# Substitutions in a nanobody against a 4Fe-4S dicluster protein

The nanobody covered a surface made mostly of loops, bordered by helical residues and a little β-strand, on a 4Fe-4S dicluster domain-containing protein from Rikenellaceae (possibly one domain of it). All structures and changes in binding described here were computed, and none was measured.

Target sequence: MSRKQTEFVKLVSRLCEACWECIPACPRQVIGRVIFPGHRHVVFRYADRCVGCGTCVQACRLHVFRWISQPQKPVR

Starting nanobody: QVQLVESGGGLVQAGGSLRLSCAASGSISNIRVMGWYRQAPGKERELVAAINSYGITKYADSVKGRFTISRDNAKNTVYLQMNSLKPEDTAVYYCNFQDVRRYGYRYELYDYWGKGTPVTVSS

Co-folded model of the target and the binder:
Amino acid sequence: MSRKQTEFVKLVSRLCEACWECIPACPRQVIGRVIFPGHRHVVFRYADRCVGCGTCVQACRLHVFRWISQPQKPVR
Amino acid sequence: QVQLVESGGGLVQAGGSLRLSCAASGSISNIRVMGWYRQAPGKERELVAAINSYGITKYADSVKGRFTISRDNAKNTVYLQMNSLKPEDTAVYYCNFQDVRRYGYRYELYDYWGKGTPVTVSS
């Protein structure tokens, strides 16, 4: 289980400022938090649940979450 | 308010095929992910296949090469073509539609589930 990548998205934990807004935005509850001295950021706790909705990418203004592959145009 | 209606399930012999359909009714306009889950007796519900709004698919390893998911956004409908069926595919199949809407800094999660359609694959 990867803490930094699902099948669809990766995260760059150093960019995270621990606002936690992305956690409730994930409908499959993929995203968790790490809180230790010197470490306050998100992780993928249940990466295998991800189905690629892209909400975490959209929700984070600091661009912590990024598509692994550049998506094409949305399917019509 | 939103209802998902599955169809196409039933009894089939091993090696056969079925095509499942699931259509949404009601006020739904921008579905991010459509998918199929299944639950066999005594087991947890598991993902079978999903397709996102960019057409990128995800399949359970046990169904790759045999099942094909597709979607028709104009009809808010998802399909699952199930070929080369095995007794292990026996389960209740549930469709799932995901929408997430933003209200300021808040997100509202709309996770719609069908009531399920039974599939039985006899040997």

Residues were numbered sequentially along each chain, not by an antibody scheme. Every substitution was in the binder, and each mutant was compared with the baseline, the best design up to that point.

## CDR2 and the base of CDR3

N52E was expected to reduce affinity sharply. In CDR2, Asn52 had hydrogen-bonded to the backbone of target Gly52, whereas the mutant could not be placed on the target with confidence. A longer, charged side chain probably fitted poorly so close to the target's main chain.

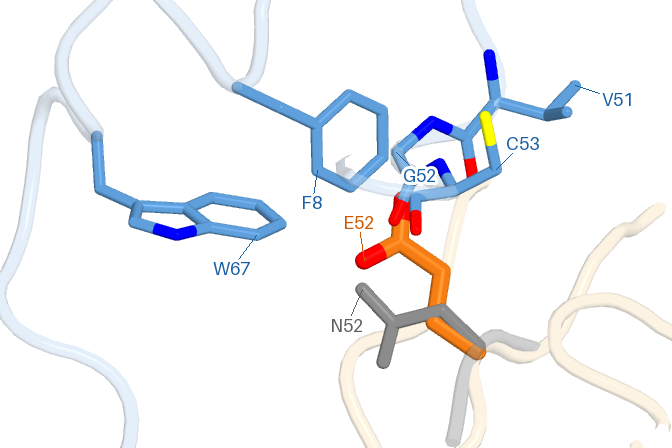
N52E laid onto the earlier design's pose near target Val51, Gly52 and Cys53, with the old side chain gray, the new one orange and target residues blue. Each close-up shows one of several predicted models, with close polar atoms joined by dashes; only those that persist from model to model count as bonds in the text.

Predicted binding was weaker with Y54I, also in CDR2. The tyrosine had lain against target Trp67 and the stretch from Pro71 to Pro74; isoleucine reached only Trp67. Contacts shifted elsewhere too, but the broad ring seemed better suited to spanning this patch.

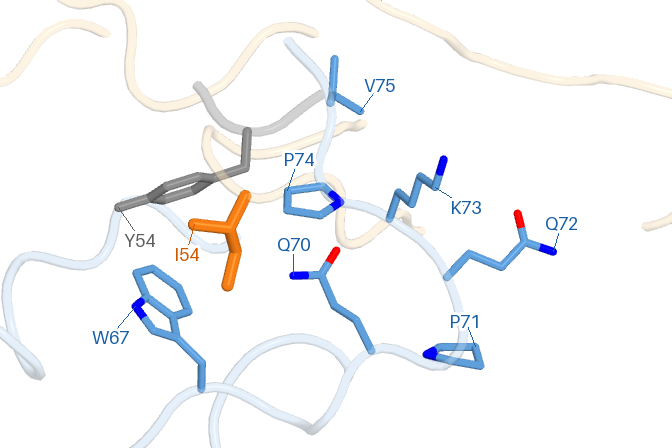
Y54I beside target Trp67 and Pro71 to Pro74.

With N96P, computed binding went down steeply. Asn96, at the base of CDR3, had formed a hydrogen bond with target Arg28, and no reliable binding mode emerged for the mutant. Proline could not supply that bond and may also have distorted the backbone leading into the loop.

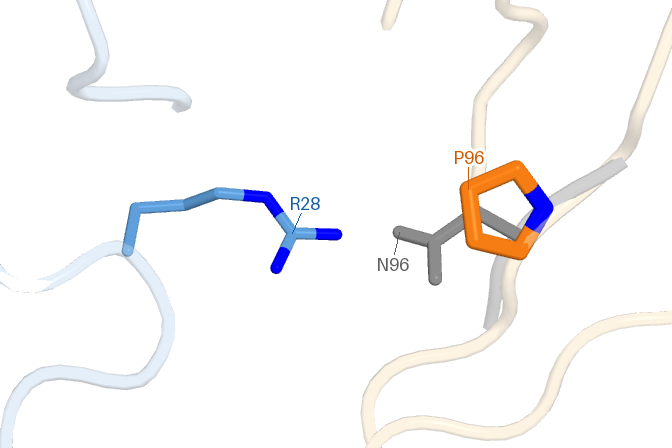
N96P laid onto the earlier design's pose, with target Arg28.

Q98L was predicted to be highly advantageous and became the baseline. In CDR3, Gln98 had rested on target Pro27, while leucine met both Pro27 and Arg28. A nonpolar side chain plausibly suited the proline ring better than an amide did.

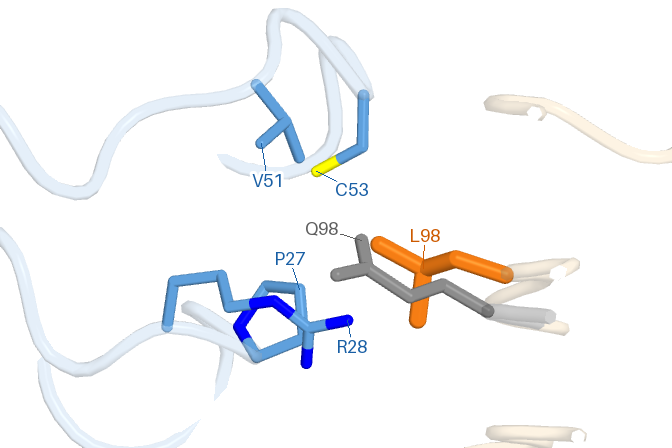
Q98L among target Pro27, Arg28, Val51 and Cys53.

## The three CDRs around target Cys53

The modelled interface deteriorated with R32T+K58R. Arg32 in CDR1 had lain against target Cys53 and hydrogen-bonded to its backbone, Thr55 and Gln58; threonine kept only the packing. In CDR2, replacing Lys58 with arginine preserved a bond to the backbone of target Asp48 but lost one to Cys50, along with a salt bridge to Glu7. Either substitution could have been responsible.

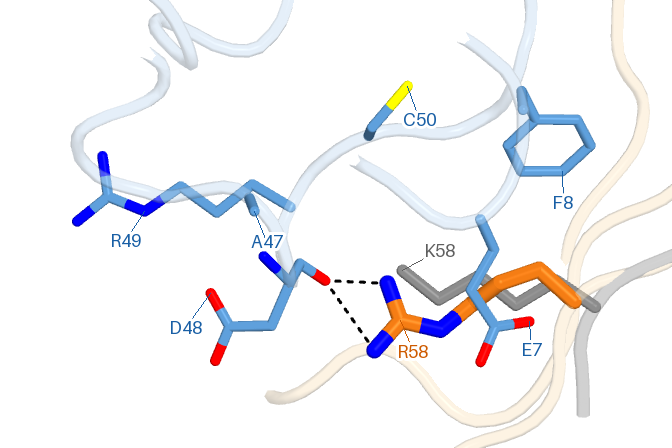
K58R near target Glu7, Phe8, Asp48 and Cys50.

R32Y was predicted to be damaging. Tyrosine made no persistent contact with the target, giving up all of the arginine's interactions. Its large, rigid ring may have been hard to accommodate beside target Cys53.

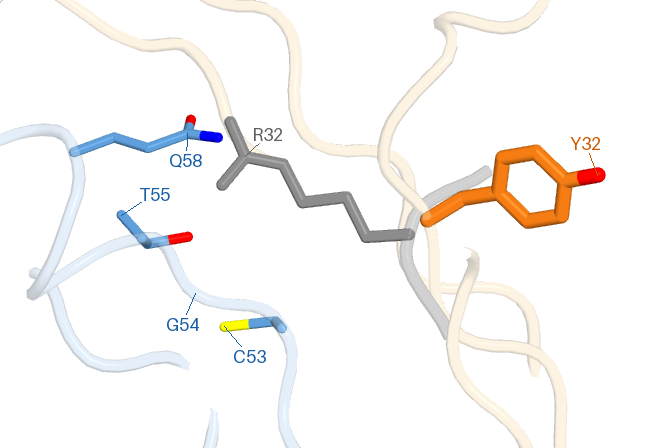
R32Y with target Cys53, Thr55 and Gln58.

Computed binding also fell with S53G+L98Y. Glycine retained the main-chain hydrogen bond from CDR2 to target Val75. Tyr98 kept target Pro27, exchanged Arg28 for Cys53 and bonded to the backbone of Ala25, while binder Arg32 lost two hydrogen bonds. Crowding by the tyrosine or added flexibility from the glycine could each account for the result.

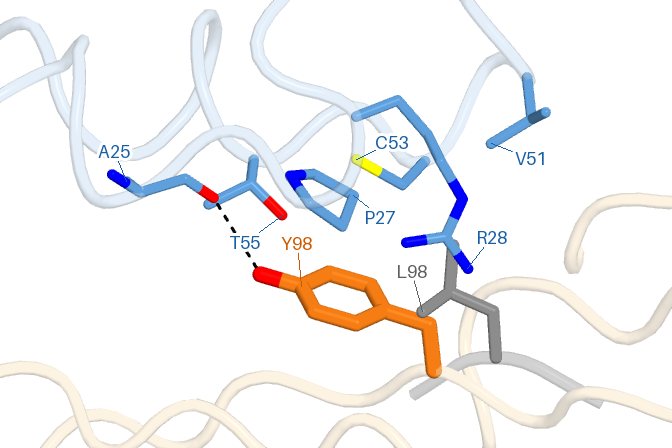
L98Y near target Ala25, Pro27, Arg28 and Cys53.

S53R+L109S was expected to enhance affinity, and both substitutions joined Q98L in the baseline. Arg53 kept the main-chain bond to target Val75 and added packing against Pro74. In CDR3, Ser109 still touched target Pro27, as leucine had. The added contact offered a possible explanation, but neither substitution was tested alone.

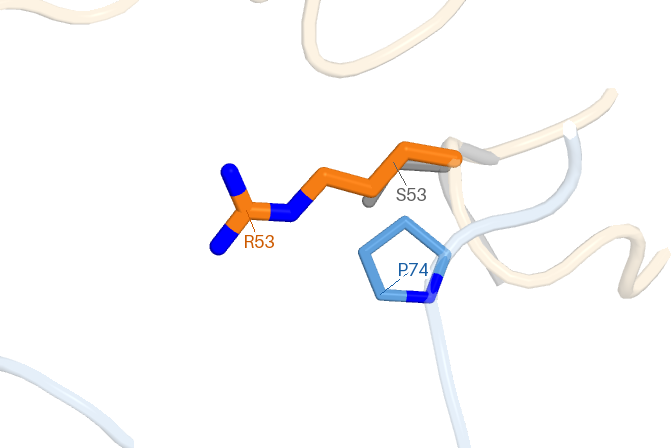
S53R beside target Pro74.

## The Phe8 and Arg28 patches of the target

I56N was predicted to be tolerated, with no real gain, and was not retained. Isoleucine and asparagine at this CDR2 position both leaned on target Phe8, suggesting that the contact did not require a hydrophobic side chain.

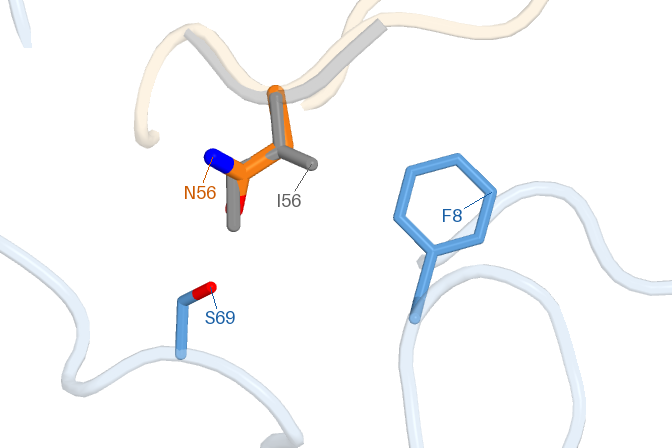
I56N with target Phe8 and Ser69.

For L98I+D111T, predicted binding was weaker. Isoleucine stayed on target Pro27, but threonine only grazed that residue and gave up the salt bridge from Asp111 in CDR3 to target Arg28. Binder Asn96 also lost its bond to Arg28, although framework Tyr37 gained one. Loss of the charge pair was a likely cause, but the isoleucine may have contributed.

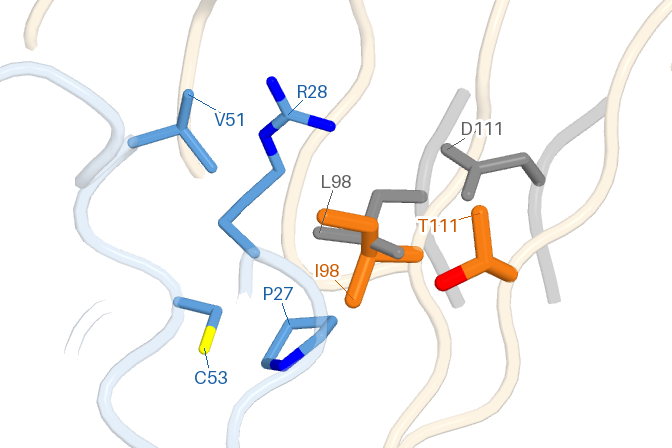
L98I+D111T near target Pro27 and Arg28.

The modelled interface deteriorated markedly with K58Q. Lys58 had packed against target Glu7 and Phe8 and bonded to the backbones of Asp48 and Cys50. Glutamine kept Phe8 and Cys50 and hydrogen-bonded to Glu7, but lost Asp48. This acidic site appeared to favor a positive charge, and the earlier mutant containing K58R gave no sign that arginine could stand in for lysine.

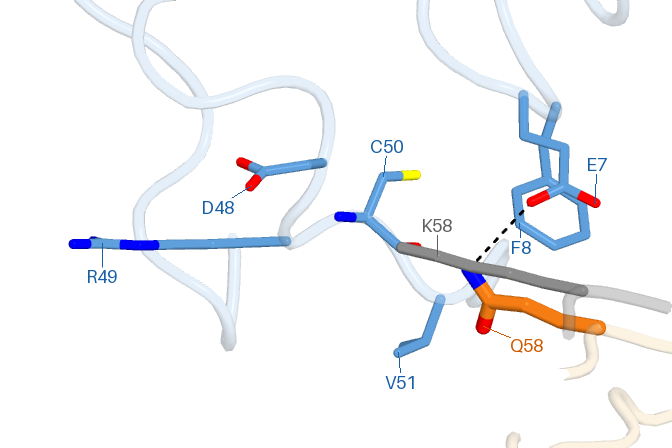
K58Q among target Glu7, Phe8, Asp48 and Cys50.

## CDR3 and CDR1 along the target helices

Y107R was expected to reduce affinity. Tyr107 in CDR3 had covered target Ala25, Thr55, Gln58 and Ala59, of which arginine retained only Ala59. A flat ring probably matched this uncharged surface better than a flexible, charged chain.

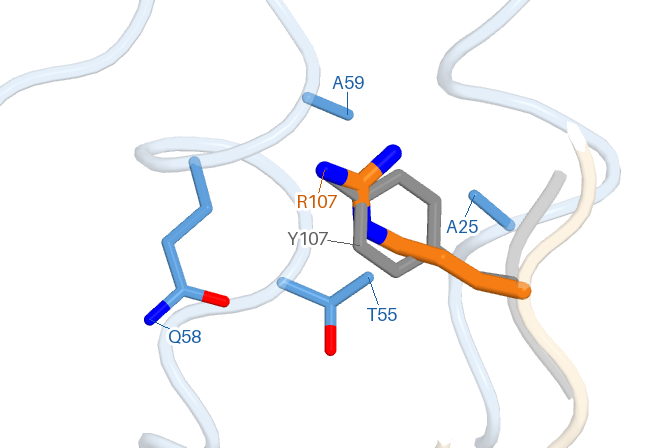
Y107R with target Ala25, Thr55, Gln58 and Ala59.

R32H left computed binding essentially unchanged and was not adopted. Histidine only brushed target Cys53 and made none of the arginine's hydrogen bonds, while binder Val100 gained a contact with Cys53. Those bonds therefore seemed dispensable, and their loss alone could not explain the R32Y result.

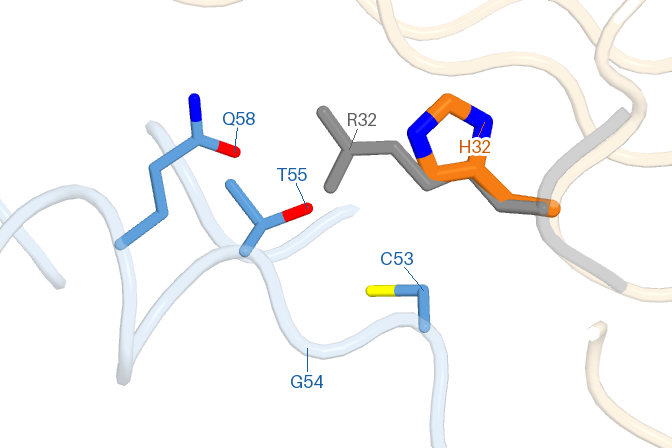
R32H beside target Cys53, Thr55 and Gln58.

L98D+Y107I was predicted to be severely damaging. Asp98 remained on target Pro27 and even formed a salt bridge with Arg28, while Ile107 kept target Gln58 and Ala59 but lost Ala25 and Thr55. The cost of burying a carboxylate, the smaller footprint at position 107, or both may have outweighed the new charge pair.

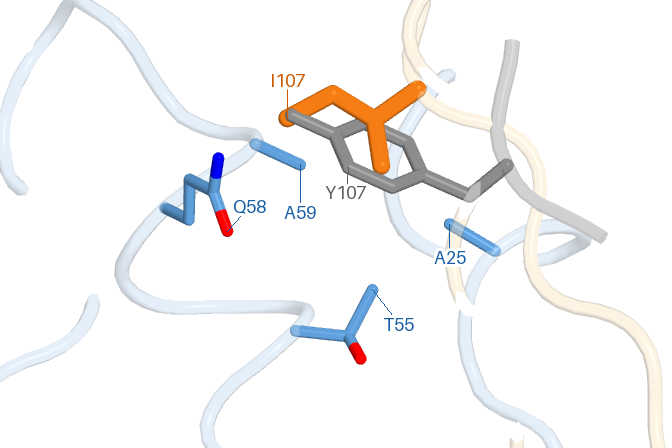
Y107I near target Ala25, Thr55, Gln58 and Ala59.

Predicted binding was about the same with R106S, and the baseline was kept. Neither side chain at this CDR3 position engaged the target consistently, which probably explained the indifference.

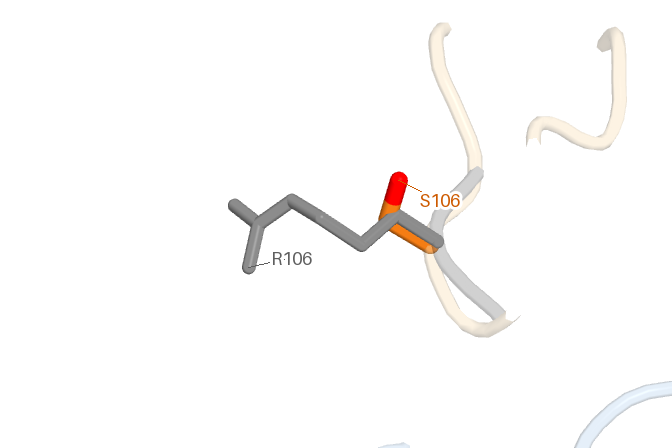
R106S, with no target residue close enough to be drawn.

With V100H, computed binding went down. Histidine preserved the valine's packing from CDR3 onto target Thr55 and added a hydrogen bond to it. However, binder Arg32 lost its own bond to Thr55, and Tyr107 lost target Ala25. The larger ring may have unsettled its neighbors, although the contacts did not establish a cause.

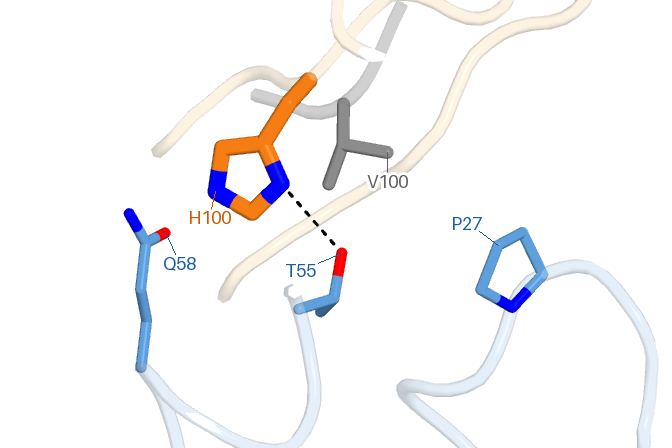
V100H with target Pro27, Thr55 and Gln58.

## What the predictions favored on this target

The best design carried S53R+Q98L+L109S. Its interface was modelled with confidence, and its predicted binding was much stronger than that of the starting nanobody.

Final nanobody: QVQLVESGGGLVQAGGSLRLSCAASGSISNIRVMGWYRQAPGKERELVAAINRYGITKYADSVKGRFTISRDNAKNTVYLQMNSLKPEDTAVYYCNFLDVRRYGYRYESYDYWGKGTPVTVSS

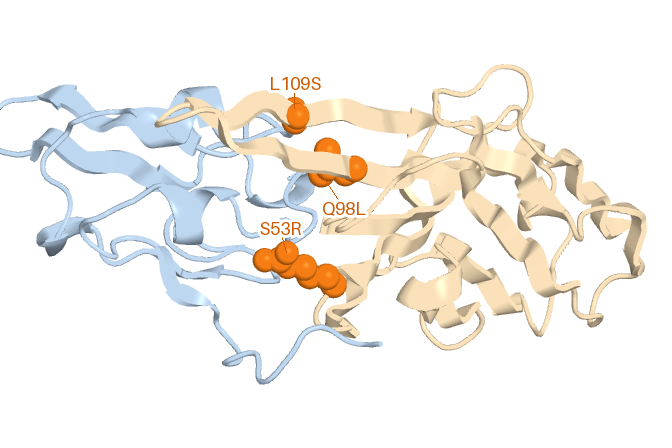
The final complex, with the target pale blue, the binder pale orange and the side chains that differ from the start as orange spheres.

In CDR2, the predictions favored a short, neutral Asn52 against the backbone of target Gly52, an aromatic Tyr54 across the Trp67 and Pro71 to Pro74 patch, and a positively charged Lys58 between Glu7 and the backbones of Asp48 and Cys50. In CDR3, they favored nonpolar Leu98 on target Pro27, compact Val100 on Thr55, the Tyr107 ring over the helical surface, and Asn96 with acidic Asp111 facing Arg28. Support for Asp111, Arg53 and Ser109 came only from paired substitutions.

Binder positions 56 and 106 accepted small polar residues, and position 32 accepted histidine but not tyrosine. The substitutions most clearly to avoid were glutamate at 52, proline at 96, glutamine at 58, and aspartate at 98 combined with isoleucine at 107. A new hydrogen bond or salt bridge did not by itself ensure stronger predicted binding.